Substitutions in a minibinder against a tryptophan-rich sensory protein

An arginine stood out among the aromatic and aliphatic side chains of a mostly helical site on the target, a tryptophan-rich sensory protein from Chloroflexota. The binder was a 77-residue minibinder. All structures and binding effects described here were inferred by computation, and none was measured.

Target sequence: MKWSSRVSYFLAGACFTNAVPHLIIAATGRRNLTPFGRDSSPGVNLLWSGINFASGYLLVRFADRHTGEDKANGKTWLVPYETGRFCWSLFGVLYAWFTSRSVGSEAKRSLP

Starting binder sequence: MKEREREEERKRYKRQMLLQLVQLYEFLQSALTLFKVMDEADDGDDSSEEERESRERLVELFERALEEVEEELEELL

Modelled complex:
Amino acid sequence: MKWSSRVSYFLAGACFTNAVPHLIIAATGRRNLTPFGRDSSPGVNLLWSGINFASGYLLVRFADRHTGEDKANGKTWLVPYETGRFCWSLFGVLYAWFTSRSVGSEAKRSLP
Amino acid sequence: MKEREREEERKRYKRQMLLQLVQLYEFLQSALTLFKVMDEADDGDDSSEEERESRERLVELFERALEEVEEELEELL
């Protein structure tokens, strides 16, 4: 498999992983951080989710086109793809954990 | 007035929990898929018994963790 295809599948995995939390936030009527604002509306979260999904789709299409008929044995593309999902979801867990600790630390300091 | 403030704090807490659980769900699902792909690529001839047993324990652990995360998500949704 070419390196360009590996990178594209990896990035697609990251994009699809990022799309899911923003979609769930939008569907539940909540607000969350996006590149468009710290406390973006459910509609803005839905838009960002859609952008990530479209980007992931296009990256998969690009990678498929570069891989050609090597995809015939079916599952070698899953390794870079799932690695991208794994790394991004791990980053998401760590970021949420650090954000939670920062908020908790500030709340503790400001309480009498 | 303090009742409203406590409700807003509960909403923020539930949002943070929801986001953490969603990310954990995706992490566990991806790890399980990678284990499955590795098992299918491994022809079994060169794997040690220790390596195989370790993978089986991790798969079991991740599957149980995934079930718990799914239950917690249902409560928040």
């Amino acid at each position: 498999m070419k390196w360009s295809s590996r990178v594209s599948y990896f990035l697609a995995g990251a994009c699809f992983t990022n799309a899911v939390p923003h979609l769930i936030i939008a569907a539940t009527g909540r607000r969350n951080l996006t590149p468009f604002g710290r406390d973006s509306s459910p509609g803005v979260n839905l838009l960002w989710s859609g952008i990530n999904f479209a980007s992931g789709y296009l990256l998969v299409r690009f990678a498929d086109r570069h891989t050609g008929e090597d995809k015939a044995n079916g599952k070698t593309w899953l390794v870079p793809y799932e690695t991208g999902r794994f790394c991004w979801s791990l980053f998401g867990v760590l970021y949420a954990w650090f954000t939670s600790r920062s908020v908790g630390s500030e709340a503790k300091r400001s309480l009498p | 007035m303090k009742e409203r403030e406590r409700e807003e704090e509960r909403k923020r807490y539930k949002r943070q929990m929801l986001l953490q659980l969603v990310q954990l769900y995706e992490f566990l699902q991806s790890a399980l898929t990678l284990f499955k792909v590795m098992d299918e690529a491994d022809d079994g001839d060169d794997s040690s018994e220790e390596e195989r047993e370790s993978r089986e324990r991790l798969v079991e652990l991740f599957e149980r963790a995934l079930e718990e995360v799914e239950e917690e998500l249902e409560e928040l949704l």

Round 1. Scored Gln20 to Phe in helix 1 of the starting binder, which had no reliable pose from which to read contacts. Predicted verdict: gain. The binder now settled on the target, with the new ring against target Val93, Ala96 and Trp97. Covering this nonpolar patch probably supplied an anchor that a polar amide could not. The substitution was kept.

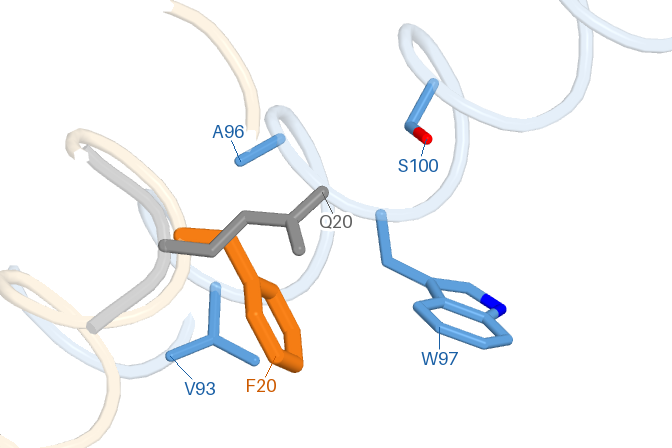
Gln20 to Phe, with the old side chain gray, the new one orange, and target Val93, Ala96, Trp97 and Ser100 blue. Throughout, dashed lines are the polar contacts of just the one model drawn; a bond that most other predictions lack is treated as absent in the text.

Round 2. Phe27 to Ile was paired with Ser30 to Trp in helix 1. Binder Phe27 had rested on target Phe86, Ser89 and Leu90, and Ser30 on target Arg85 and Phe86. Predicted binding afterward: sharply reduced. No dependable pose remained, perhaps because tryptophan was too bulky for the serine's space, although neither change was isolated. Both were dropped.

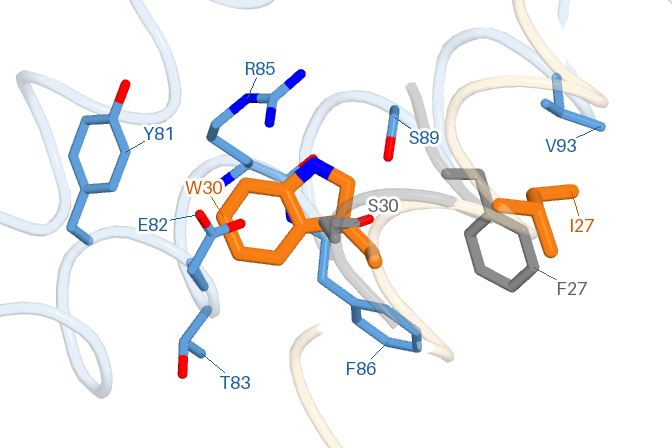
Ser30 to Trp and Phe27 to Ile, laid onto the earlier pose beside target Arg85, Phe86 and Ser89.

Round 3. Lys14 to Glu and Leu19 to Glu changed helix 1 residues that had grazed target Arg30 and leaned on target Ile25, respectively. The pair was likely a major setback for modelled binding and was discarded. The binder could no longer be placed with confidence. Burying a carboxylate against isoleucine was one plausible cause.

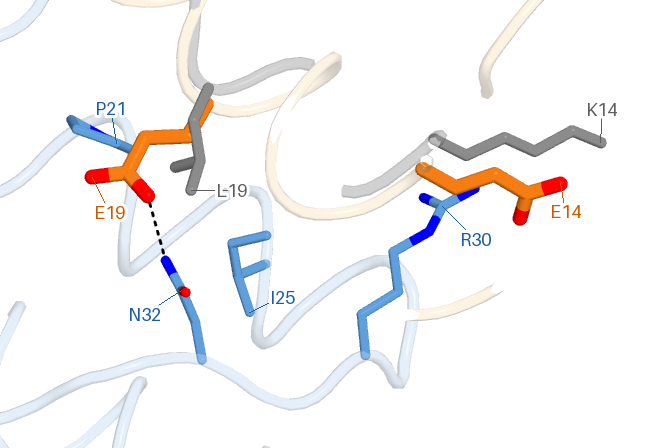
Leu19 to Glu and Lys14 to Glu, with target Pro21, Ile25, Arg30 and Asn32.

Round 4. Leu34 to Glu came with Glu40 to Asp, farther along helix 1. The leucine had touched target Glu82 and Phe86, and the glutamate had formed a salt bridge with target Lys75. This variant was predicted to be a far weaker binder than the best design so far and was set aside. Its pose was unresolved. Repulsion from target Glu82 and a shorter reach toward the lysine could both have contributed.

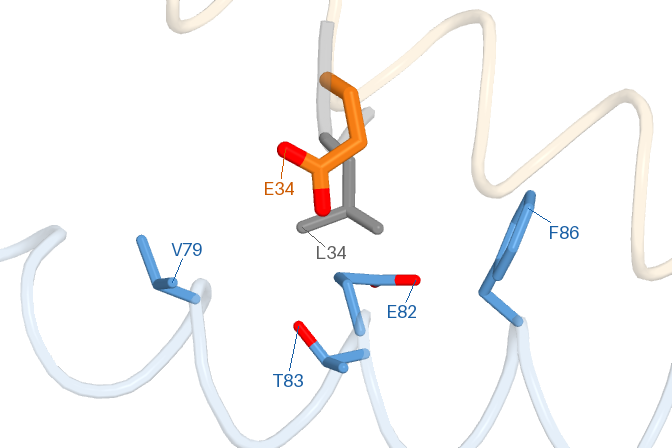
Leu34 to Glu, laid onto the earlier pose beside target Val79, Glu82 and Phe86.

Round 5. Gln16 to Asn and Thr33 to Lys replaced helix 1 residues that had brushed target Thr99 and packed against target Glu82, respectively. Introduced together, they left computed affinity about the same. The asparagine met target Ser100, while the lysine lay on target Glu82, near the positive target Arg85. Binder Ser30 gained hydrogen bonds to that glutamate, possibly offsetting the repulsion. Neither substitution was kept.

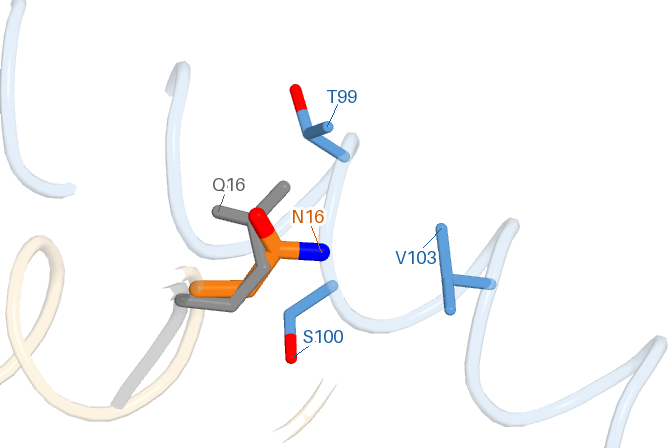
Gln16 to Asn, with target Thr99, Ser100 and Val103.

Round 6. Scored Phe27 to Ala, removing the ring that had lain against target Phe86, Ser89 and Leu90. Predicted verdict: gain. Alanine still touched target Phe86, and its backbone hydrogen-bonded to target Ser89. Binder Gln23 and Ser30 gained hydrogen bonds to the target's Gly92 backbone and Glu82, respectively, though some packing elsewhere was lost. The smaller side chain probably let the helix sit closer. It was carried forward.

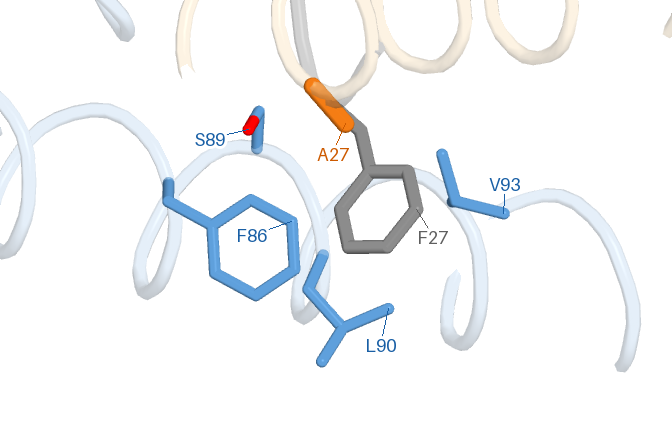
Phe27 to Ala, with target Phe86, Ser89, Leu90 and Val93.

Round 7. Gln16 to Glu accompanied Glu26 to Tyr. Binder Gln16 had contacted target Thr99 and Ser100, while Glu26, midway along helix 1, had touched target Thr17 and Val20 and paired with the charge of target Arg85. Modelled binding afterward: greatly reduced. No trustworthy pose emerged, so crowding by the tyrosine ring was only a guess at the cause. The pair was dropped.

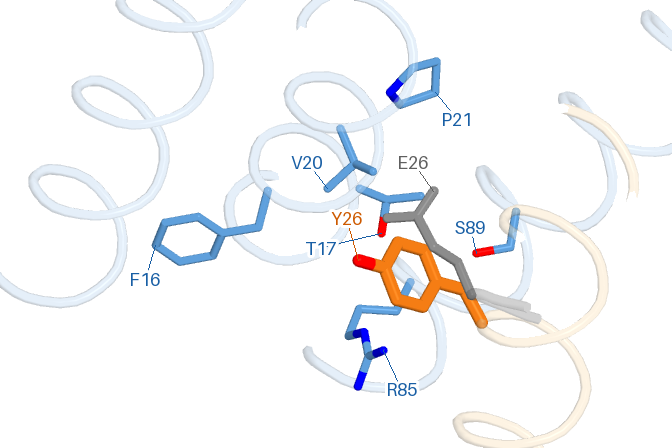
Glu26 to Tyr, with target Thr17, Val20 and Arg85.

Round 8. Arg10 to Ser altered a helix 1 residue with no lasting target contact, and Glu26 to Gln neutralized the salt-bridge partner of target Arg85. The pair was likely an improvement in predicted binding, and both were kept. Glutamine preserved the packing on target Thr17 and Val20 and hydrogen-bonded to the target's Arg85 and Thr17 backbone. An amide both donates and accepts hydrogen bonds, which may have suited this spot, though a contribution from the serine could not be excluded.

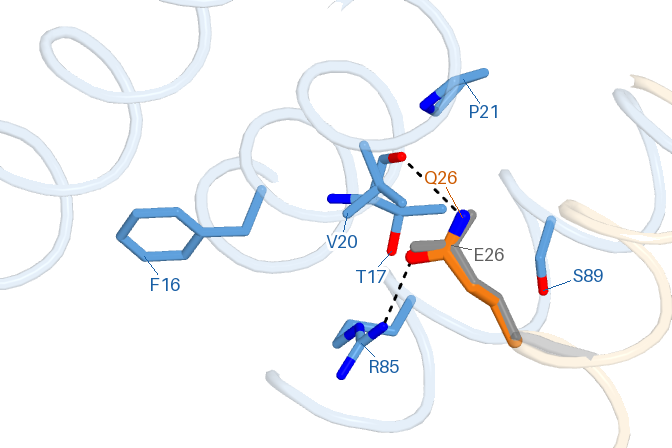
Glu26 to Gln, with target Thr17, Val20 and Arg85.

Round 9. Gln26 to Lys replaced that amide, and Leu76 to Tyr changed a helix 2 residue whose backbone had hydrogen-bonded to target Arg30. The variant was computed to be a much weaker binder than the best design so far and was rejected. Tyrosine retained the backbone bond. Lysine kept the packing but lost the glutamine's hydrogen bonds and put positive charge beside target Arg85, making it the likelier cause.

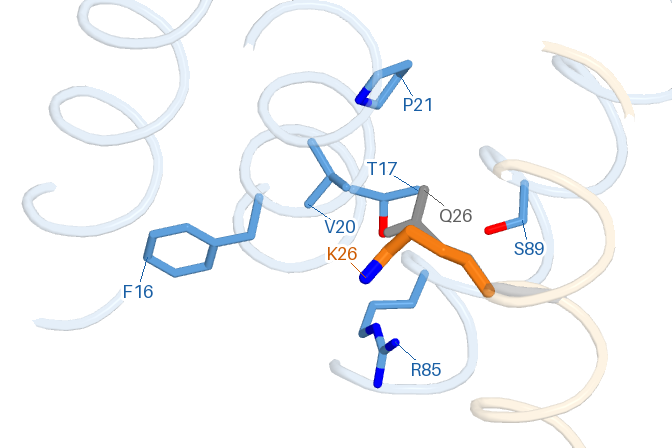
Gln26 to Lys, with target Thr17, Val20 and Arg85.

Round 10. Arg15 to Thr shortened a helix 1 side chain that had lain along target Ile25, Arg30 and Asn32, hydrogen-bonded to the target's Arg31 backbone and formed a salt bridge with its Asp39. Introduced into the binder, it compromised predicted affinity. Threonine touched only target Thr28 and Arg30, apparently lacking the reach and charge to hold the loop. The arginine stayed.

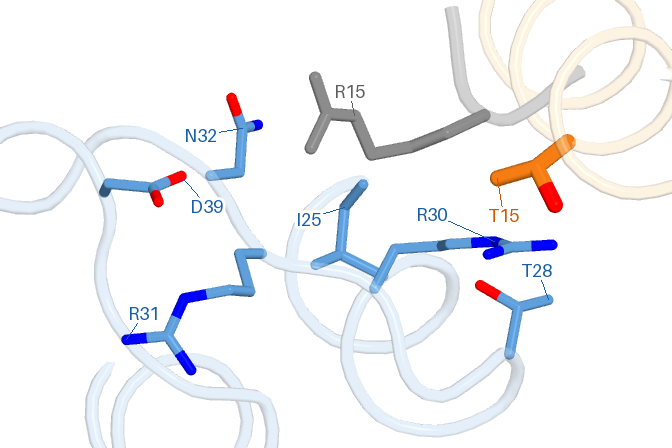
Arg15 to Thr, with target Thr28, Arg30, Arg31, Asn32 and Asp39.

Round 11. Scored Leu34 to His, where leucine had sat against target Val79 and Glu82. Predicted verdict: loss. Histidine kept the glutamate contact but left the valine, and new hydrogen bonds from binder Ser30 to the target backbone did not compensate. The polar ring probably matched the valine less well. Leucine was retained.

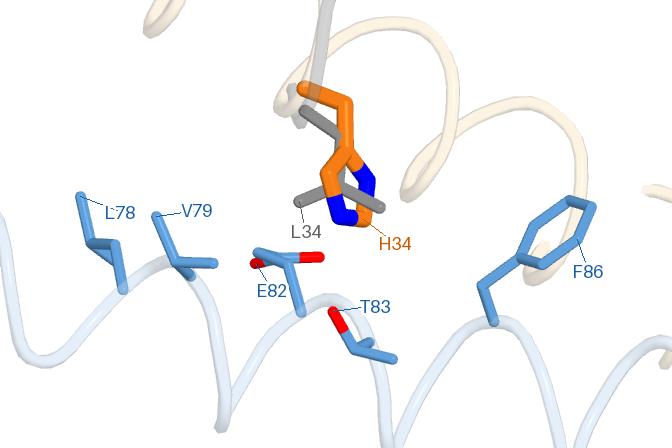
Leu34 to His, with target Val79, Glu82 and Phe86.

Round 12. Gln16 to Ala was combined with Leu76 to Lys. The glutamine had hydrogen-bonded to target Thr99 and touched Ser100 beside it, and the leucine backbone had bonded to target Arg30. Predicted binding afterward: essentially unchanged. Alanine packed against target Thr99 and Ser100, while lysine only skimmed the arginine. New packing by binder Tyr13 and Leu19 may have balanced the lost bonds. The pair was not adopted.

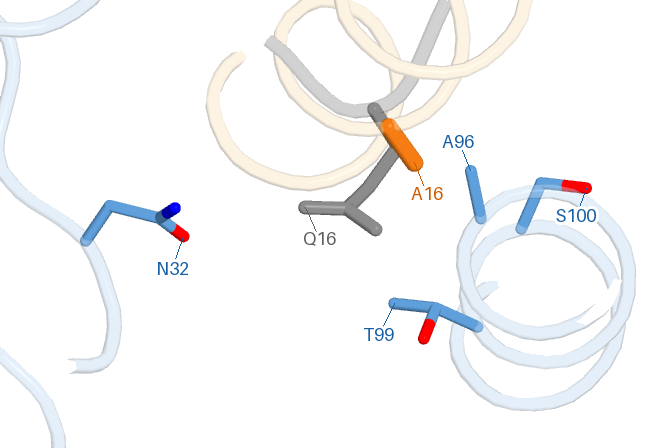
Gln16 to Ala, with target Ala96, Thr99 and Ser100.

Round 13. Leu19 to Met exchanged the branched side chain resting on target Ile25 for a flexible one. It was likely a setback for computed affinity. Methionine reached target Pro21 as well as Ile25, but binder Gln23 lost target Pro21, Phe20 lost target Trp97, and Gln16 lost its bond to target Thr99. The longer chain seemed to unsettle its neighbors, and leucine stayed.

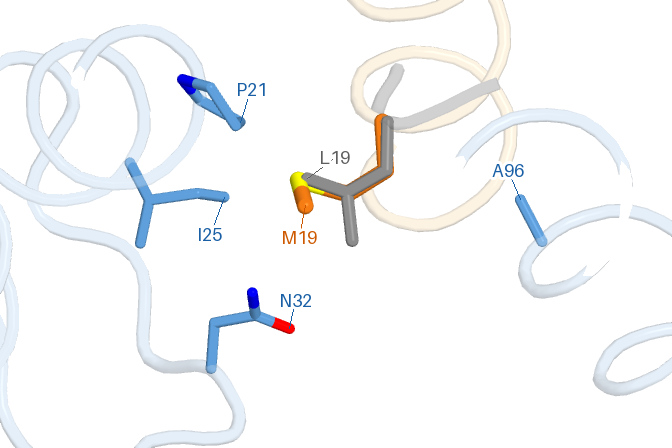
Leu19 to Met, with target Pro21 and Ile25.

Round 14. Arg15 to Ala removed the side chain spanning the target loop from Arg30 to Asp39, and Leu76 to Phe changed the residue whose backbone had bonded to target Arg30. This variant was expected to bind far more weakly than the best design so far and was discarded. Alanine scarcely reached target Arg30, and phenylalanine made no stable contact. Losing the loop interactions probably hurt, as in round 10, and the change in helix 2 may have added to the cost.

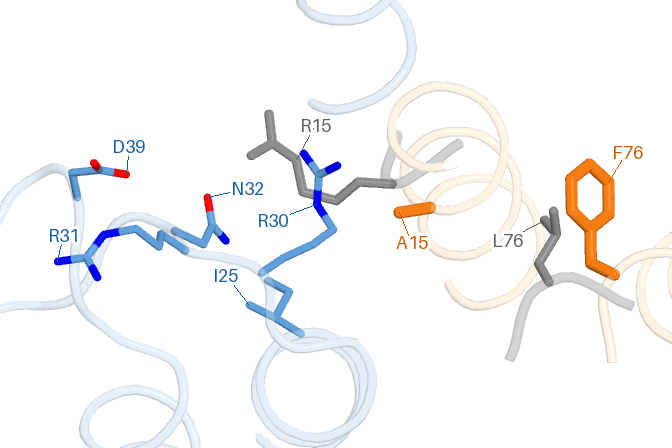
Arg15 to Ala and Leu76 to Phe, with target Arg30, Arg31, Asn32 and Asp39.

Round 15. Leu18 to Gln and Ser30 to Asp were made in helix 1. The leucine had touched target Ile24 and Arg30, and the serine had hydrogen-bonded to target Glu82 while resting on target Arg85 and Phe86. Together, the substitutions severely compromised modelled affinity. No convincing pose survived. An acid beside target Glu82, lost nonpolar packing, or both could have been responsible. Neither change was kept.

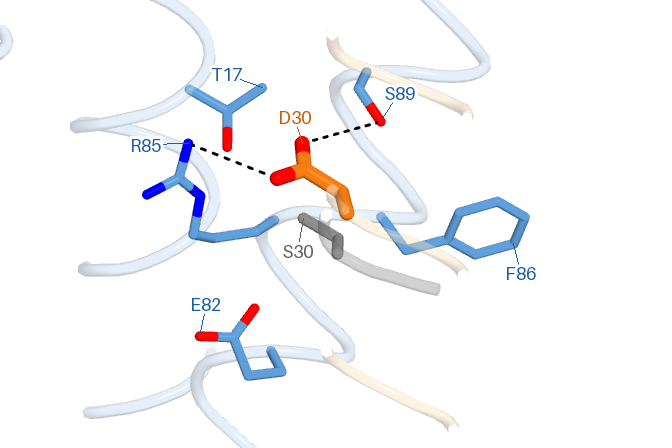
Ser30 to Asp, with target Glu82, Arg85 and Phe86.

Round 16. Scored Val22 to Ile with Ser30 to Ala. The valine, in helix 1, had contacted target Pro21 and Ile24, and the serine had met target Glu82, Arg85 and Phe86. Predicted verdict: gain. Both new residues kept their predecessors' packing partners. The hydrogen bond to target Glu82 disappeared, while binder Gln29 gained one to target Arg85. Fuller nonpolar packing and alanine's preference for helices may each have helped. Both were kept.

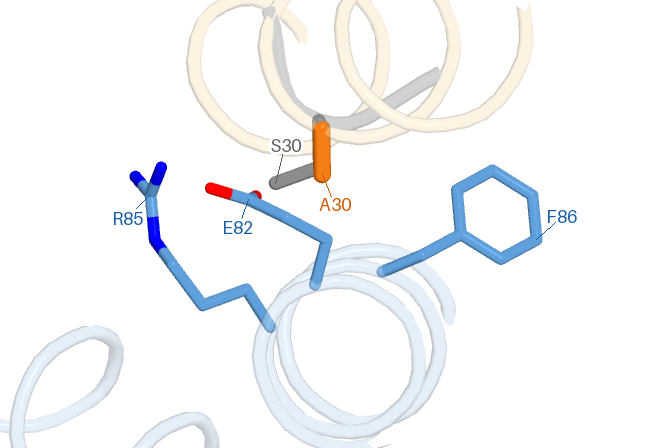
Ser30 to Ala, with target Glu82, Arg85 and Phe86.

The best design overall came from round 16 and was predicted to bind far better than the start, with a confidently modelled interface. It carried Arg10 to Ser, Gln20 to Phe, Val22 to Ile, Glu26 to Gln, Phe27 to Ala and Ser30 to Ala.

Final binder sequence: MKEREREEESKRYKRQMLLFLIQLYQALQAALTLFKVMDEADDGDDSSEEERESRERLVELFERALEEVEEELEELL

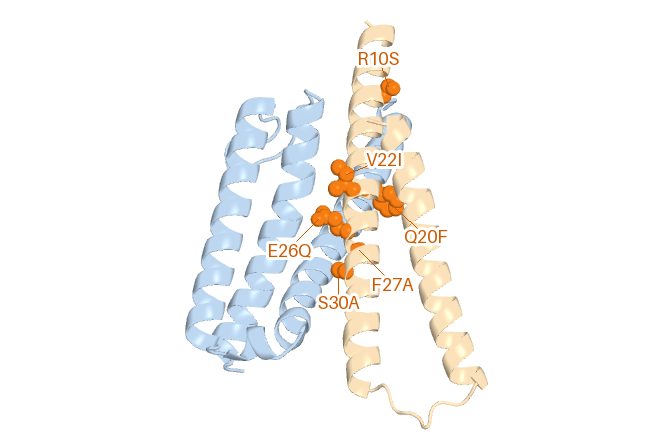
The final complex, with the target pale blue, the binder pale orange and side chains that differ from the start as orange spheres.

The predictions favored an interface carried by binder helix 1. Its nonpolar contacts were an aromatic Phe20 on target Val93 and Trp97, Leu19 on target Ile25, Ile22 on target Pro21 and Ile24, and Leu34 on target Val79. Small residues were preferred at binder positions 27 and 30, opposite target Phe86. Among polar contacts, the models favored a long, positive Arg15 reaching target Asp39 and a neutral amide at position 26 bridging target Thr17 and Arg85. Binder position 16 appeared more tolerant.

The predictions argued against shortening binder Arg15, or placing methionine at 19 or histidine at 34. With less certainty, because these changes came in pairs, they also disfavored acids at binder positions 19, 30 and 34, large rings at 26 and 30, and a positive charge at 26 beside target Arg85.